An antibody aimed at this site must cover hydrophobic and aromatic side chains while accommodating the glutamates around them, whose charges are costly to bury without a partner. The site spans helices, strands and loops of a DUF7344 domain-containing protein from Haloarcula sp. K1.

Target sequence: MPEFHADEWSQTIIDYLTDADDRTASLDALIEHIIDQETNAVAPDRETVTYEVVHACLPTLAESGVVTFDERTETITYRPPPAR

Starting antibody Fv: VH: EVQLVESGGGLVQPGGSLRLSCAASGFTFSDYFMSWVRQAPGKGLEWVSLILSLGTALYADSVKGRFIISRDNSKNTLYLQMNSLRAEDTAVYYCARYEVSTSTLVWGQGTTVTVSS VL: DIQLTQSPSFLSASVGDRVTITCRASQGIGSGLAWYQQKPGKAPKLLIYGASTLQSGVPSRFSGSGSGTEFKLTISSLQPEDFATYYCQQTGGSFPMTFGQGTRLEIK

The predicted pose of the binder on its target:
């Protein structure tokens, strides 16, 4: 198991948000979804998922313009790439 | 200007309790995650805890089950309730604003906790 | 946990010298590394984030480089006020947040 899952969980976040109402989800919902996607035998603990989503996934996605993260409400919104 | 002022440190016996406070000003407190980091005398930096804007808390293994981080967004104040204190908890405790965009810290001035019989 | 190992642990140098401090991570952390300066009796102050981005207000003699597992902090021309302990912090790694053990820099 890699100790660092940022790329995998970033794609999981995008997939979840694109299916969500208004392309928006709470941080808690994203974390629960990631935990639910993992097998029971290797499921990461909630603290690890919370930290890596906040610390690695969201900053990277936000800098590239793929999501916006509202820290006050802890909500994430998908921003599809602009048309060319 | 960001200001973080810790208080509540002091001398306490092993097994005792202390509550640290951190008064925040110069920024919208509820927009930021907050952290505690400690430094034992003559030693390096050790992360203690992180609290998210809505109150989700993360802890270092060394303090889990003994320390409780909390925040009151209406009072712009961060807290650390420290229970079952041990000699190895002796340190300067820094309040810090967590910068999500860079994953770095803006530090307060520190408050000293000494756990000694 | 991601371990950060700094080298050297102690360094003595003269004003005007070029000084380099290394931080090695136990696994890859991309560019997720910050450097802090701590003077005696003071809180740490951020110098560099994202491995190489200089924090606003930090003198340009400070620079950072590296990615993956090896990172360097360089002071191009050491000044008397640079006497301090320097810490790296992993900012792009896994839980929990960790710091290097520190490098104490003394001015001859």
């Amino acid at each position: 198991m890699p100790e660092f899952h940022a790329d995998e969980w970033s794609q999981t976040i995008i997939d979840y948000l694109t299916d969500a109402d208004d392309r928006t989800a709470s941080l808690d919902a994203l974390i629960e979804h990631i935990i639910d996607q993992e097998t029971n035998a290797v499921a990461p603990d909630r603290e690890t998922v919370t930290y890596e989503v906040v610390h690695a996934c969201l900053p990277t996605l936000a800098e590239s313009g793929v999501v916006t993260f509202d820290e006050r409400t802890e909500t994430i919104t998908y921003r599809p790439p602009p048309a060319r | 200007e960001v200001q973080l002022v810790e208080s509540g440190g002091g001398l306490v016996q092993p097994g005792g309790s202390l509550r640290l406070s951190c008064a925040a000003s110069g920024f919208t407190f509820s927009d930021y995650f907050m952290s505690w980091v400690r430094q034992a005398p003559g030693k390096g930096l050790e992360w203690v805890s992180l609290i998210l804007s809505l109150g989700t808390a993360l802890y270092a293994d060394s303090v889990k089950g003994r320390f409780i981080i909390s925040r009151d967004n209406s009072k712009n104040t961060l807290y650390l309730q420290m229970n079952s204190l041990r000699a190895e908890d002796t340190a300067v405790y820094y309040c810090a604003r967590y910068e999500v965009s860079t994953s770095t810290l803006v530090w307060g001035q520190g408050t000293t906790v000494t756990v000694s019989s | 946990d991601i371990q950060l190992t700094q080298s050297p642990s102690f360094l003595s140098a003269s004003v005007g010298d070029r000084v380099t401090i290394t931080c090695r991570a136990s696994q890859g952390i991309g560019s997720g590394l910050a450097w802090y300066q701590q003077k005696p009796g003071k809180a740490p102050k951020l110098l560099i984030y994202g491995a190489s981005t200089l924090q606003s207000g930090v003198p340009s003699r400070f620079s950072g480089s590296g990615s993956g597992t090896e990172f360097k902090l360089t002071i191009s021309s050491l000044q008397p006020e640079d006497f301090a302990t320097y810490y790296c912090q992993q900012t792009g790694g896994s839980f929990p947040m960790t710091f290097g053990q520190g490098t104490r820099l003394e001015i001859k």

Every structure here, and every verdict on binding, comes from computer prediction rather than measurement. Numbering runs sequentially along each chain. Antibody residues are marked heavy or light, and unmarked residues belong to the target. Each trial is compared with the baseline, the best design so far.

## Trial 1: two tyrosines

Heavy Tyr32 grazes the target's Glu71, while heavy Tyr98 packs against His55 and hydrogen-bonds to it. Keep or toss heavy p.Tyr32His with heavy p.Tyr98Phe?

Either; predicted binding is about the same, and the baseline stays. Heavy His32 still grazes Glu71. Heavy Phe98 loses the hydrogen bond but packs on Val54 and His55, perhaps an even trade.

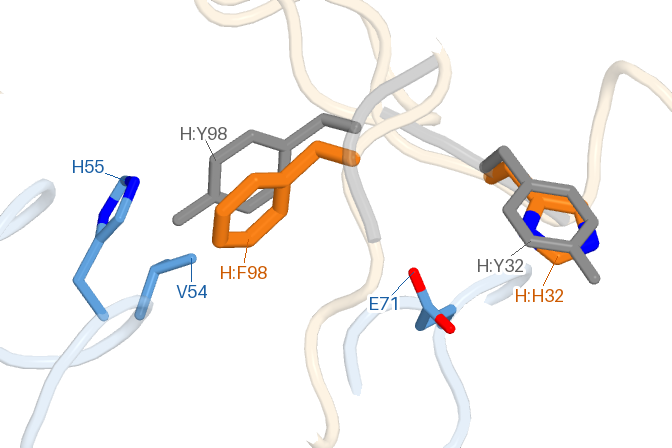
Heavy p.Tyr98Phe and p.Tyr32His near Val54, His55 and Glu71, with old side chains gray, new ones orange and target residues blue. Each close-up shows one of several predicted models, with close polar atoms joined by dashes; some don't hold up in repeat predictions, and the text doesn't count them.

## Trial 2: beside Glu74 and His55

Heavy Leu52 rests on Glu74, and heavy Ser103 touches His55, hydrogen-bonding to its backbone. True or false: heavy p.Leu52Val with heavy p.Ser103Arg weakens predicted binding?

True, severely. The model cannot place the antibody with confidence, so there are no new contacts to interpret. Valine may be too short or arginine too bulky here; the pair cannot tell us which.

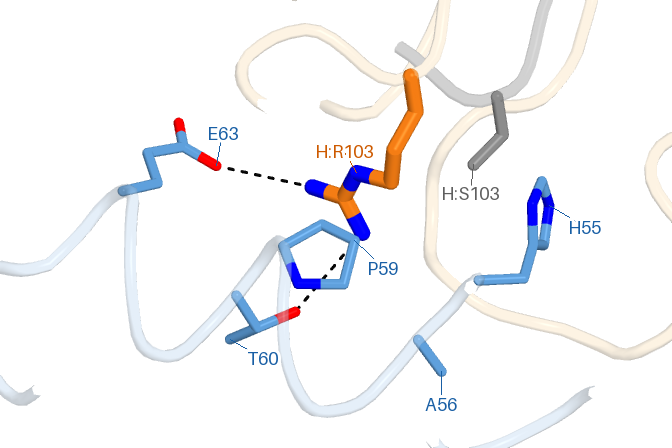
Heavy p.Ser103Arg with the target's His55, Ala56, Pro59, Thr60 and Glu63.

## Trial 3: a charge and a hydroxyl

Heavy Ser30 brushes Arg72, and light Phe95 lies against Glu47, Thr48 and Tyr51. Good or bad for binding: heavy p.Ser30Asp with light p.Phe95Tyr?

Neither, by prediction, so the baseline stands. Heavy Asp30 forms a salt bridge with Arg72, while light Tyr95 hydrogen-bonds to Glu47 and still packs on Thr48 and Tyr51. These polar bonds may only repay the cost of displacing water.

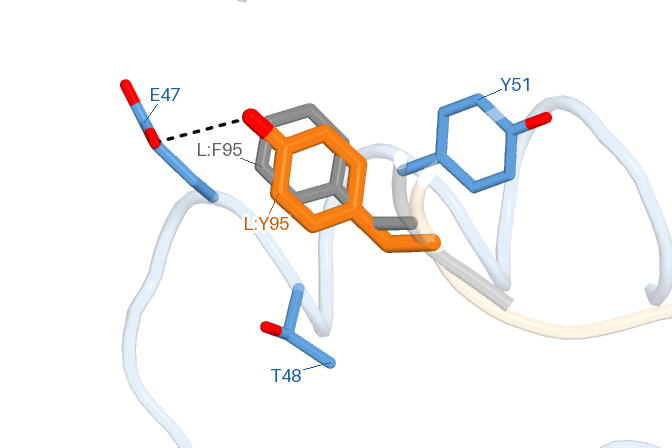
Light p.Phe95Tyr beside the target's Glu47, Thr48 and Tyr51.

## Trial 4: around Tyr51

Heavy Leu58 and light Phe95 both contact Glu47 and Tyr51, and the latter also reaches Thr48. Is binding worse or better with heavy p.Leu58Val and light p.Phe95Tyr?

Neither; the prediction hardly moves, and neither mutation is retained. Heavy Val58 keeps both contacts and, like heavy Leu52, picks up Thr50. Light Tyr95 packs on Tyr51 and bonds through its backbone to Glu52. Tyr51 stays covered, which may be what matters.

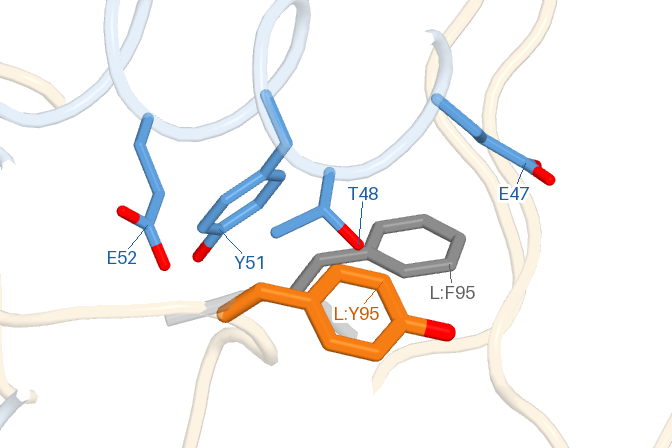
Light p.Phe95Tyr with the target's Glu47, Thr48, Tyr51 and Glu52.

## Trial 5: glycine in, glycine out

Heavy Ser53 touches Arg72 and hydrogen-bonds to the Glu71 backbone and, through its own backbone, to Glu74. Light Gly93 skims Phe4, Tyr51 and His55. Keep or toss heavy p.Ser53Gly with light p.Gly93Arg?

Toss; predicted binding worsens. Heavy Gly53 retains only the Glu74 bond, while light Arg93 packs on Phe4 and pairs with Asp7. Losing the hydroxyl, crowding a glycine position, or both could outweigh that new salt bridge.

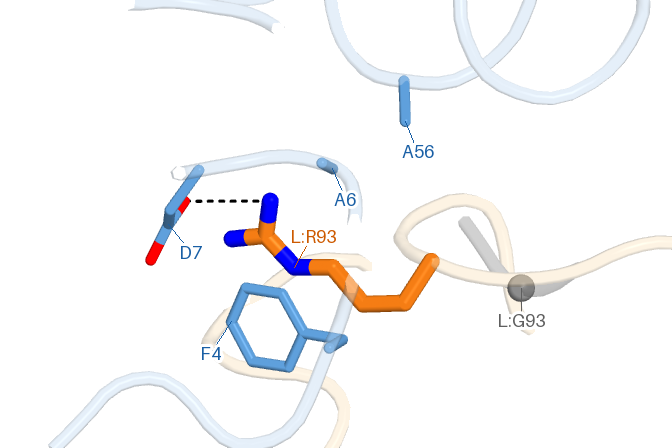
Light p.Gly93Arg near the target's Phe4, Ala6, Asp7 and Ala56.

## Trial 6: two leucines

Heavy Leu52 and heavy Leu54 both pack on Glu74, and the second adds a backbone hydrogen bond. True or false: with heavy p.Leu52Gln and heavy p.Leu54Pro, predicted binding falls below the baseline?

True, far below, and no reliable complex emerges. Proline has no backbone NH to offer a carboxylate, a plausible cause, although the more polar glutamine could also contribute.

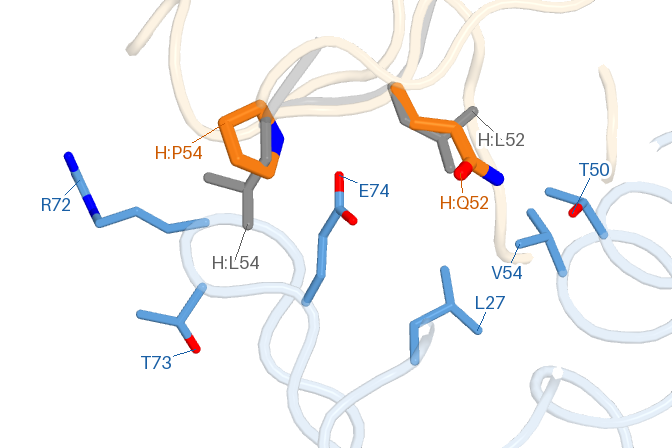
Heavy p.Leu52Gln and p.Leu54Pro overlaid on the baseline pose, near Leu27, Thr50, Val54 and Glu74.

## Trial 7: rings by the loop

Heavy Asp31 lightly touches Glu71 and Arg72, and heavy Ser53 hydrogen-bonds to Glu71 and Glu74. Good or bad for binding: heavy p.Asp31Trp with heavy p.Ser53Tyr?

Bad; the predicted loss is large, and the binding position becomes uncertain. Two large rings may simply not fit where short polar side chains approach this target loop.

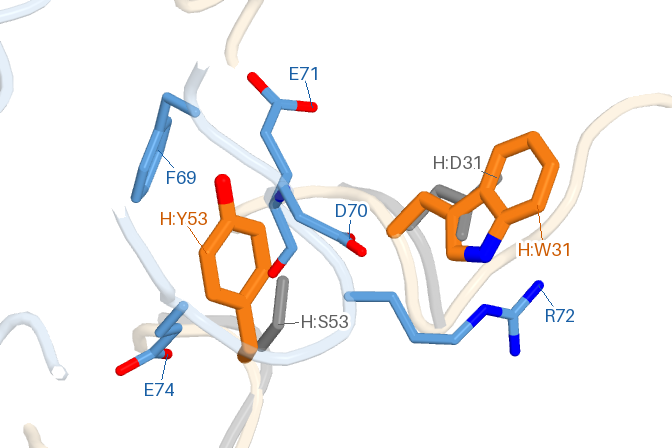
Heavy p.Ser53Tyr and p.Asp31Trp superposed on the baseline pose, beside Phe69, Glu71, Arg72 and Glu74.

## Trial 8: a ring and an acid

Heavy Leu58 contacts Glu47 and Tyr51, while heavy Ser103 bonds to the His55 backbone. Is binding worse or better with heavy p.Leu58Phe and heavy p.Ser103Asp?

Much worse, the model predicts, and it settles on no trustworthy arrangement. Phenylalanine may crowd the helix, and aspartate brings negative charge toward an already acidic surface. Either could be responsible.

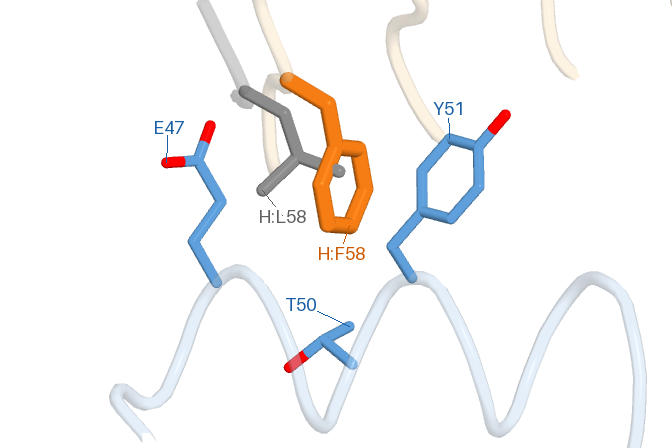
Heavy p.Leu58Phe beside the target's Glu47, Thr50 and Tyr51.

## Trial 9: small polar side chains

Heavy Asp31 sits at the fringe of Glu71 and Arg72, and heavy Ser53 bridges Glu71 and Glu74 while touching Arg72. Keep or toss heavy p.Asp31Ser with heavy p.Ser53Thr?

Keep; predicted binding improves, and both mutations enter the baseline. Heavy Thr53 preserves serine's hydrogen bonds, adds another to Glu74 and packs on Glu71 instead of Arg72. Heavy Ser31 remains peripheral. Threonine probably fits more snugly, though removing an acid near Glu71 may also help.

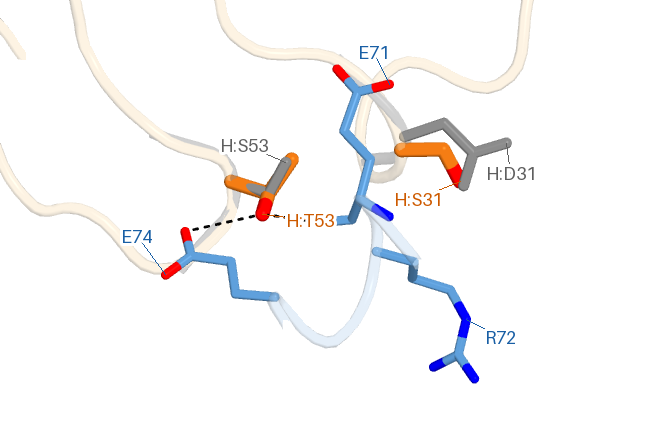
Heavy p.Ser53Thr and p.Asp31Ser with the target's Glu71, Arg72 and Glu74.

## Trial 10: neighbors in CDR-H2

Heavy Leu52 leans on Glu74, and heavy Thr53 bonds to Glu71 and Glu74. True or false: heavy p.Leu52Asn with heavy p.Thr53Ser lowers predicted binding?

True, sharply, leaving no dependable structure. Serine sits comfortably at heavy 53 in the starting design, so suspicion falls more on asparagine, which supplies less hydrophobic surface than leucine.

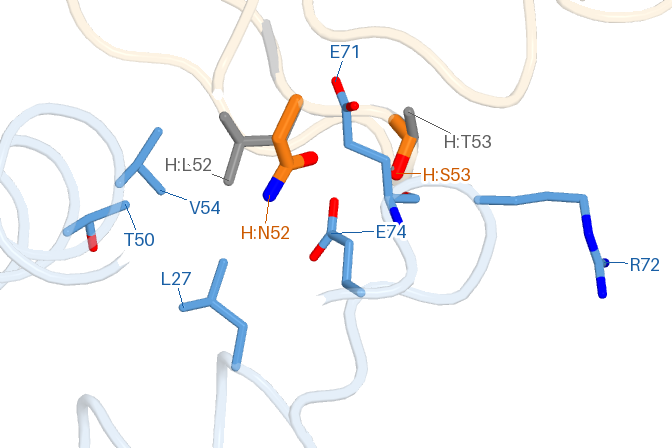
Heavy p.Thr53Ser and p.Leu52Asn laid over the baseline pose, near Thr50, Val54, Glu71 and Glu74.

## Trial 11: CDR-H1 and CDR-H3

Heavy Phe33 packs on Val54, Phe69 and Glu71, with a backbone hydrogen bond to the last. Heavy Ser101 grazes Pro59. Good or bad for binding: heavy p.Phe33Tyr with heavy p.Ser101Gly?

Bad, by a wide predicted margin. Heavy Tyr33 keeps Val54 and Phe69 but loses Glu71, while heavy Thr53 gains Arg72. Heavy Gly101 still grazes Pro59. The hydroxyl may suit this hydrophobic patch poorly, or glycine may loosen CDR-H3.

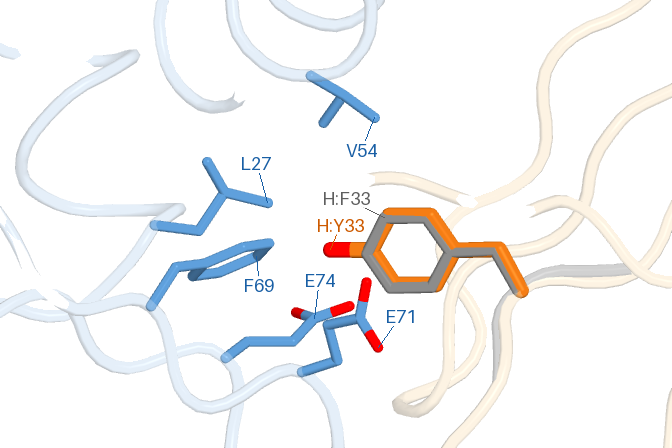
Heavy p.Phe33Tyr among the target's Leu27, Val54, Phe69, Glu71 and Glu74.

## Trial 12: opposite edges

Heavy Ser30 just reaches Arg72, and heavy Tyr59 bonds to Glu47 through its backbone. Is binding worse or better with heavy p.Ser30Asp and heavy p.Tyr59Asn?

Neither; computed binding is essentially unchanged, as is the baseline. Heavy Asn59 keeps the backbone bond, which apparently needs no ring. Heavy Asp30 again pairs with Arg72 without evident benefit, perhaps because water competes at this edge.

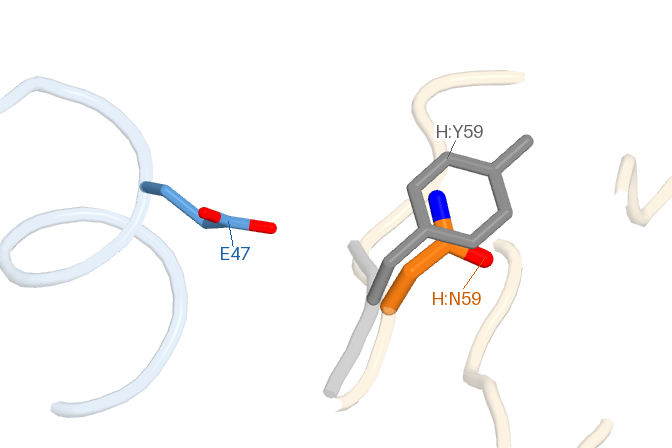
Heavy p.Tyr59Asn beside the target's Glu47.

## Trial 13: an isomer and a serine

Heavy Leu52 meets Glu74, while light Phe95 covers Glu47, Thr48 and Tyr51. Keep or toss heavy p.Leu52Ile with light p.Phe95Ser?

Toss; predicted binding drops steeply, and no convincing complex forms. Serine likely leaves uncovered a surface that phenylalanine or tyrosine can span. Isoleucine, branching near the backbone like valine, may also fit badly.

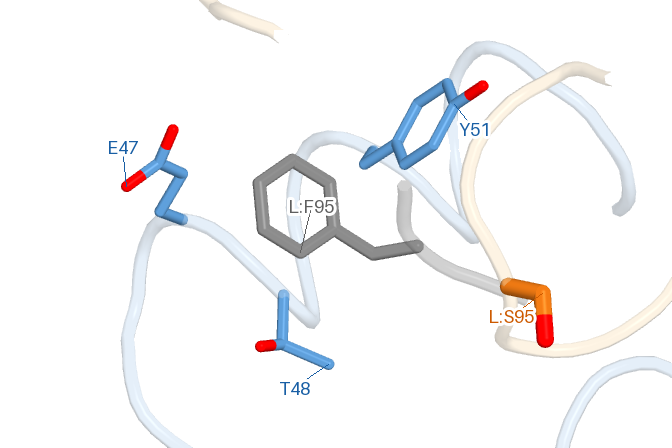
Light p.Phe95Ser near the target's Glu47, Thr48 and Tyr51.

## Trial 14: a ring and an amine

Heavy Leu52 packs on Glu74, and light Ser94 only skirts Phe4, Tyr51 and Glu52. True or false: with heavy p.Leu52Tyr and light p.Ser94Lys, predicted binding no longer matches the baseline's strength?

False; it is predicted to exceed it, and both mutations carry forward. Heavy Tyr52 packs on Leu27, Thr50, Val54 and Glu74 and hydrogen-bonds to His55. Light Lys94 forms a salt bridge with Glu52. Tyrosine seems to fill space that the smaller residues tried cannot, though lysine may share the credit. Meanwhile, heavy Ser103 largely lets go of His55.

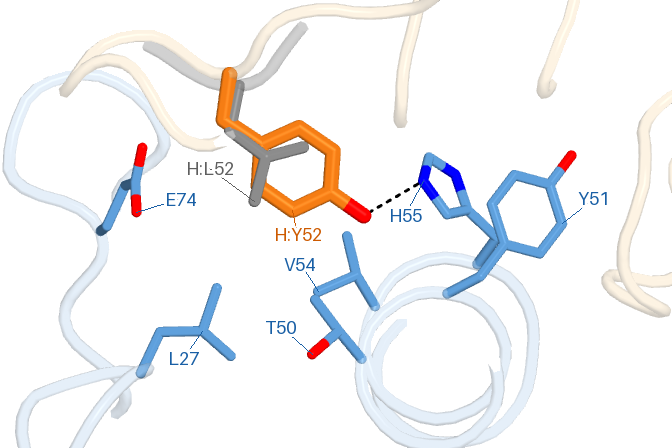
Heavy p.Leu52Tyr among the target's Leu27, Thr50, Tyr51, Val54, His55 and Glu74.

## Trial 15: one shorter, one longer

Heavy Leu58 lies on Glu47 and Tyr51, and heavy Ser103 now only brushes His55. Good or bad for binding: heavy p.Leu58Ala with heavy p.Ser103Arg?

Good, the model predicts, and both join the baseline. Heavy Arg103 bonds to the His55 backbone, packs on Pro59 and forms a salt bridge with Glu63. Heavy Ala58 keeps only Glu47. Arginine's reach and charge plausibly drive the gain, though alanine may ease crowding. The same arginine appears in trial 2, so that loss probably reflects heavy Val52 or the different surroundings.

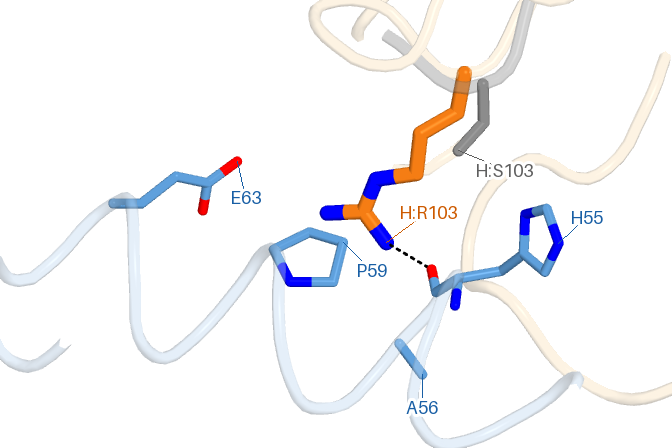
Heavy p.Ser103Arg with the target's His55, Ala56, Pro59 and Glu63.

## Trial 16: trading sizes

Heavy Tyr52 contacts Thr50, Val54 and His55, and heavy Thr53 bonds to Glu71 and Glu74. Is binding worse or better with heavy p.Tyr52Thr and heavy p.Thr53Trp?

Far worse in the prediction, with the antibody's placement left unclear. Moving the ring one position along probably empties the space by Val54 and overfills that by Glu71.

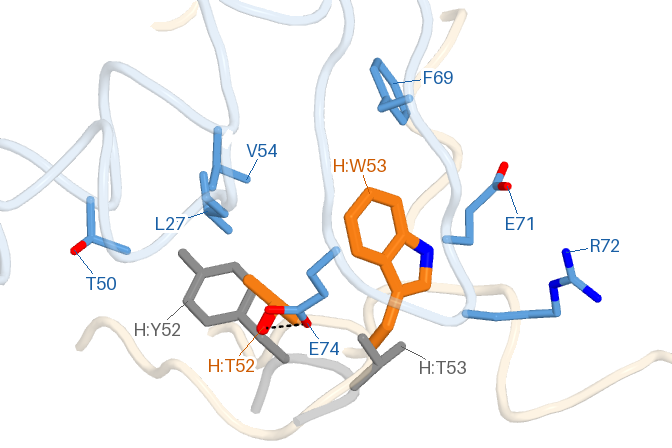
Heavy p.Thr53Trp and p.Tyr52Thr near the target's Thr50, Val54, Phe69, Glu71 and Glu74.

## Trial 17: CDR-H2 and CDR-L3

Heavy Tyr59 makes a backbone bond to Glu47, and light Gly93 skims Phe4, Tyr51, Glu52, His55 and Ala56. Keep or toss heavy p.Tyr59Thr with light p.Gly93Arg?

Toss; predicted binding is much weaker. Heavy Thr59 keeps its bond and light Arg93 packs on Phe4, but light Lys94 and light Phe95 lose their salt bridge and packing with Glu52, despite new light-chain contacts to Tyr51 and His55. Both trials containing this arginine fare poorly, suggesting that it displaces the loop, though neither tests it alone.

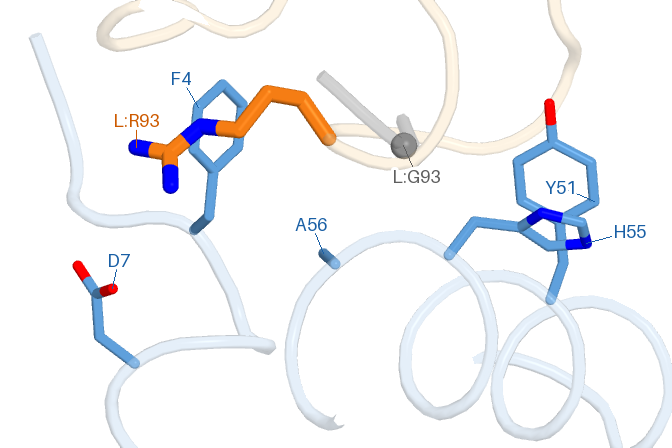
Light p.Gly93Arg near the target's Phe4, Asp7, Tyr51, His55 and Ala56.

## What does this target want?

The best design comes from trial 15 and is predicted to bind far better than the starting antibody, with a confidently modelled interface. It carries heavy p.Asp31Ser, p.Leu52Tyr, p.Ser53Thr, p.Leu58Ala and p.Ser103Arg, plus light p.Ser94Lys.

Final sequence: VH: EVQLVESGGGLVQPGGSLRLSCAASGFTFSSYFMSWVRQAPGKGLEWVSLIYTLGTAAYADSVKGRFIISRDNSKNTLYLQMNSLRAEDTAVYYCARYEVSTRTLVWGQGTTVTVSS VL: DIQLTQSPSFLSASVGDRVTITCRASQGIGSGLAWYQQKPGKAPKLLIYGASTLQSGVPSRFSGSGSGTEFKLTISSLQPEDFATYYCQQTGGKFPMTFGQGTRLEIK

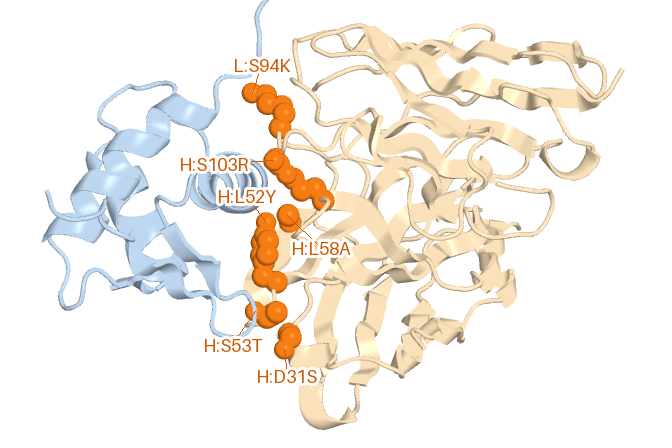
The final complex, with the target pale blue, the antibody pale orange and side chains that differ from the start as orange spheres.

The predictions favor an aromatic core: heavy Phe33 on Val54 and Phe69, heavy Tyr52 and heavy Tyr98 against His55, and a ring at light 95 over Tyr51. They favor a small hydroxyl side chain at heavy 53, preferably threonine, between Glu71 and Glu74, with the neighboring heavy 54 backbone free to bond to Glu74. Around this core, long positive side chains meet glutamates: heavy Arg103 with Glu63, light Lys94 with Glu52 and framework heavy Lys64 with Glu47. Heavy 58 can be small.

Because mutations arrive in pairs, individual blame remains an inference. Still, the predictions argue against shorter, beta-branched or amide side chains at heavy 52, rings at heavy 53 or 58, proline at heavy 54 and acid at heavy 103. They also discourage tyrosine at heavy 33, arginine at light 93 and removing the ring at light 95.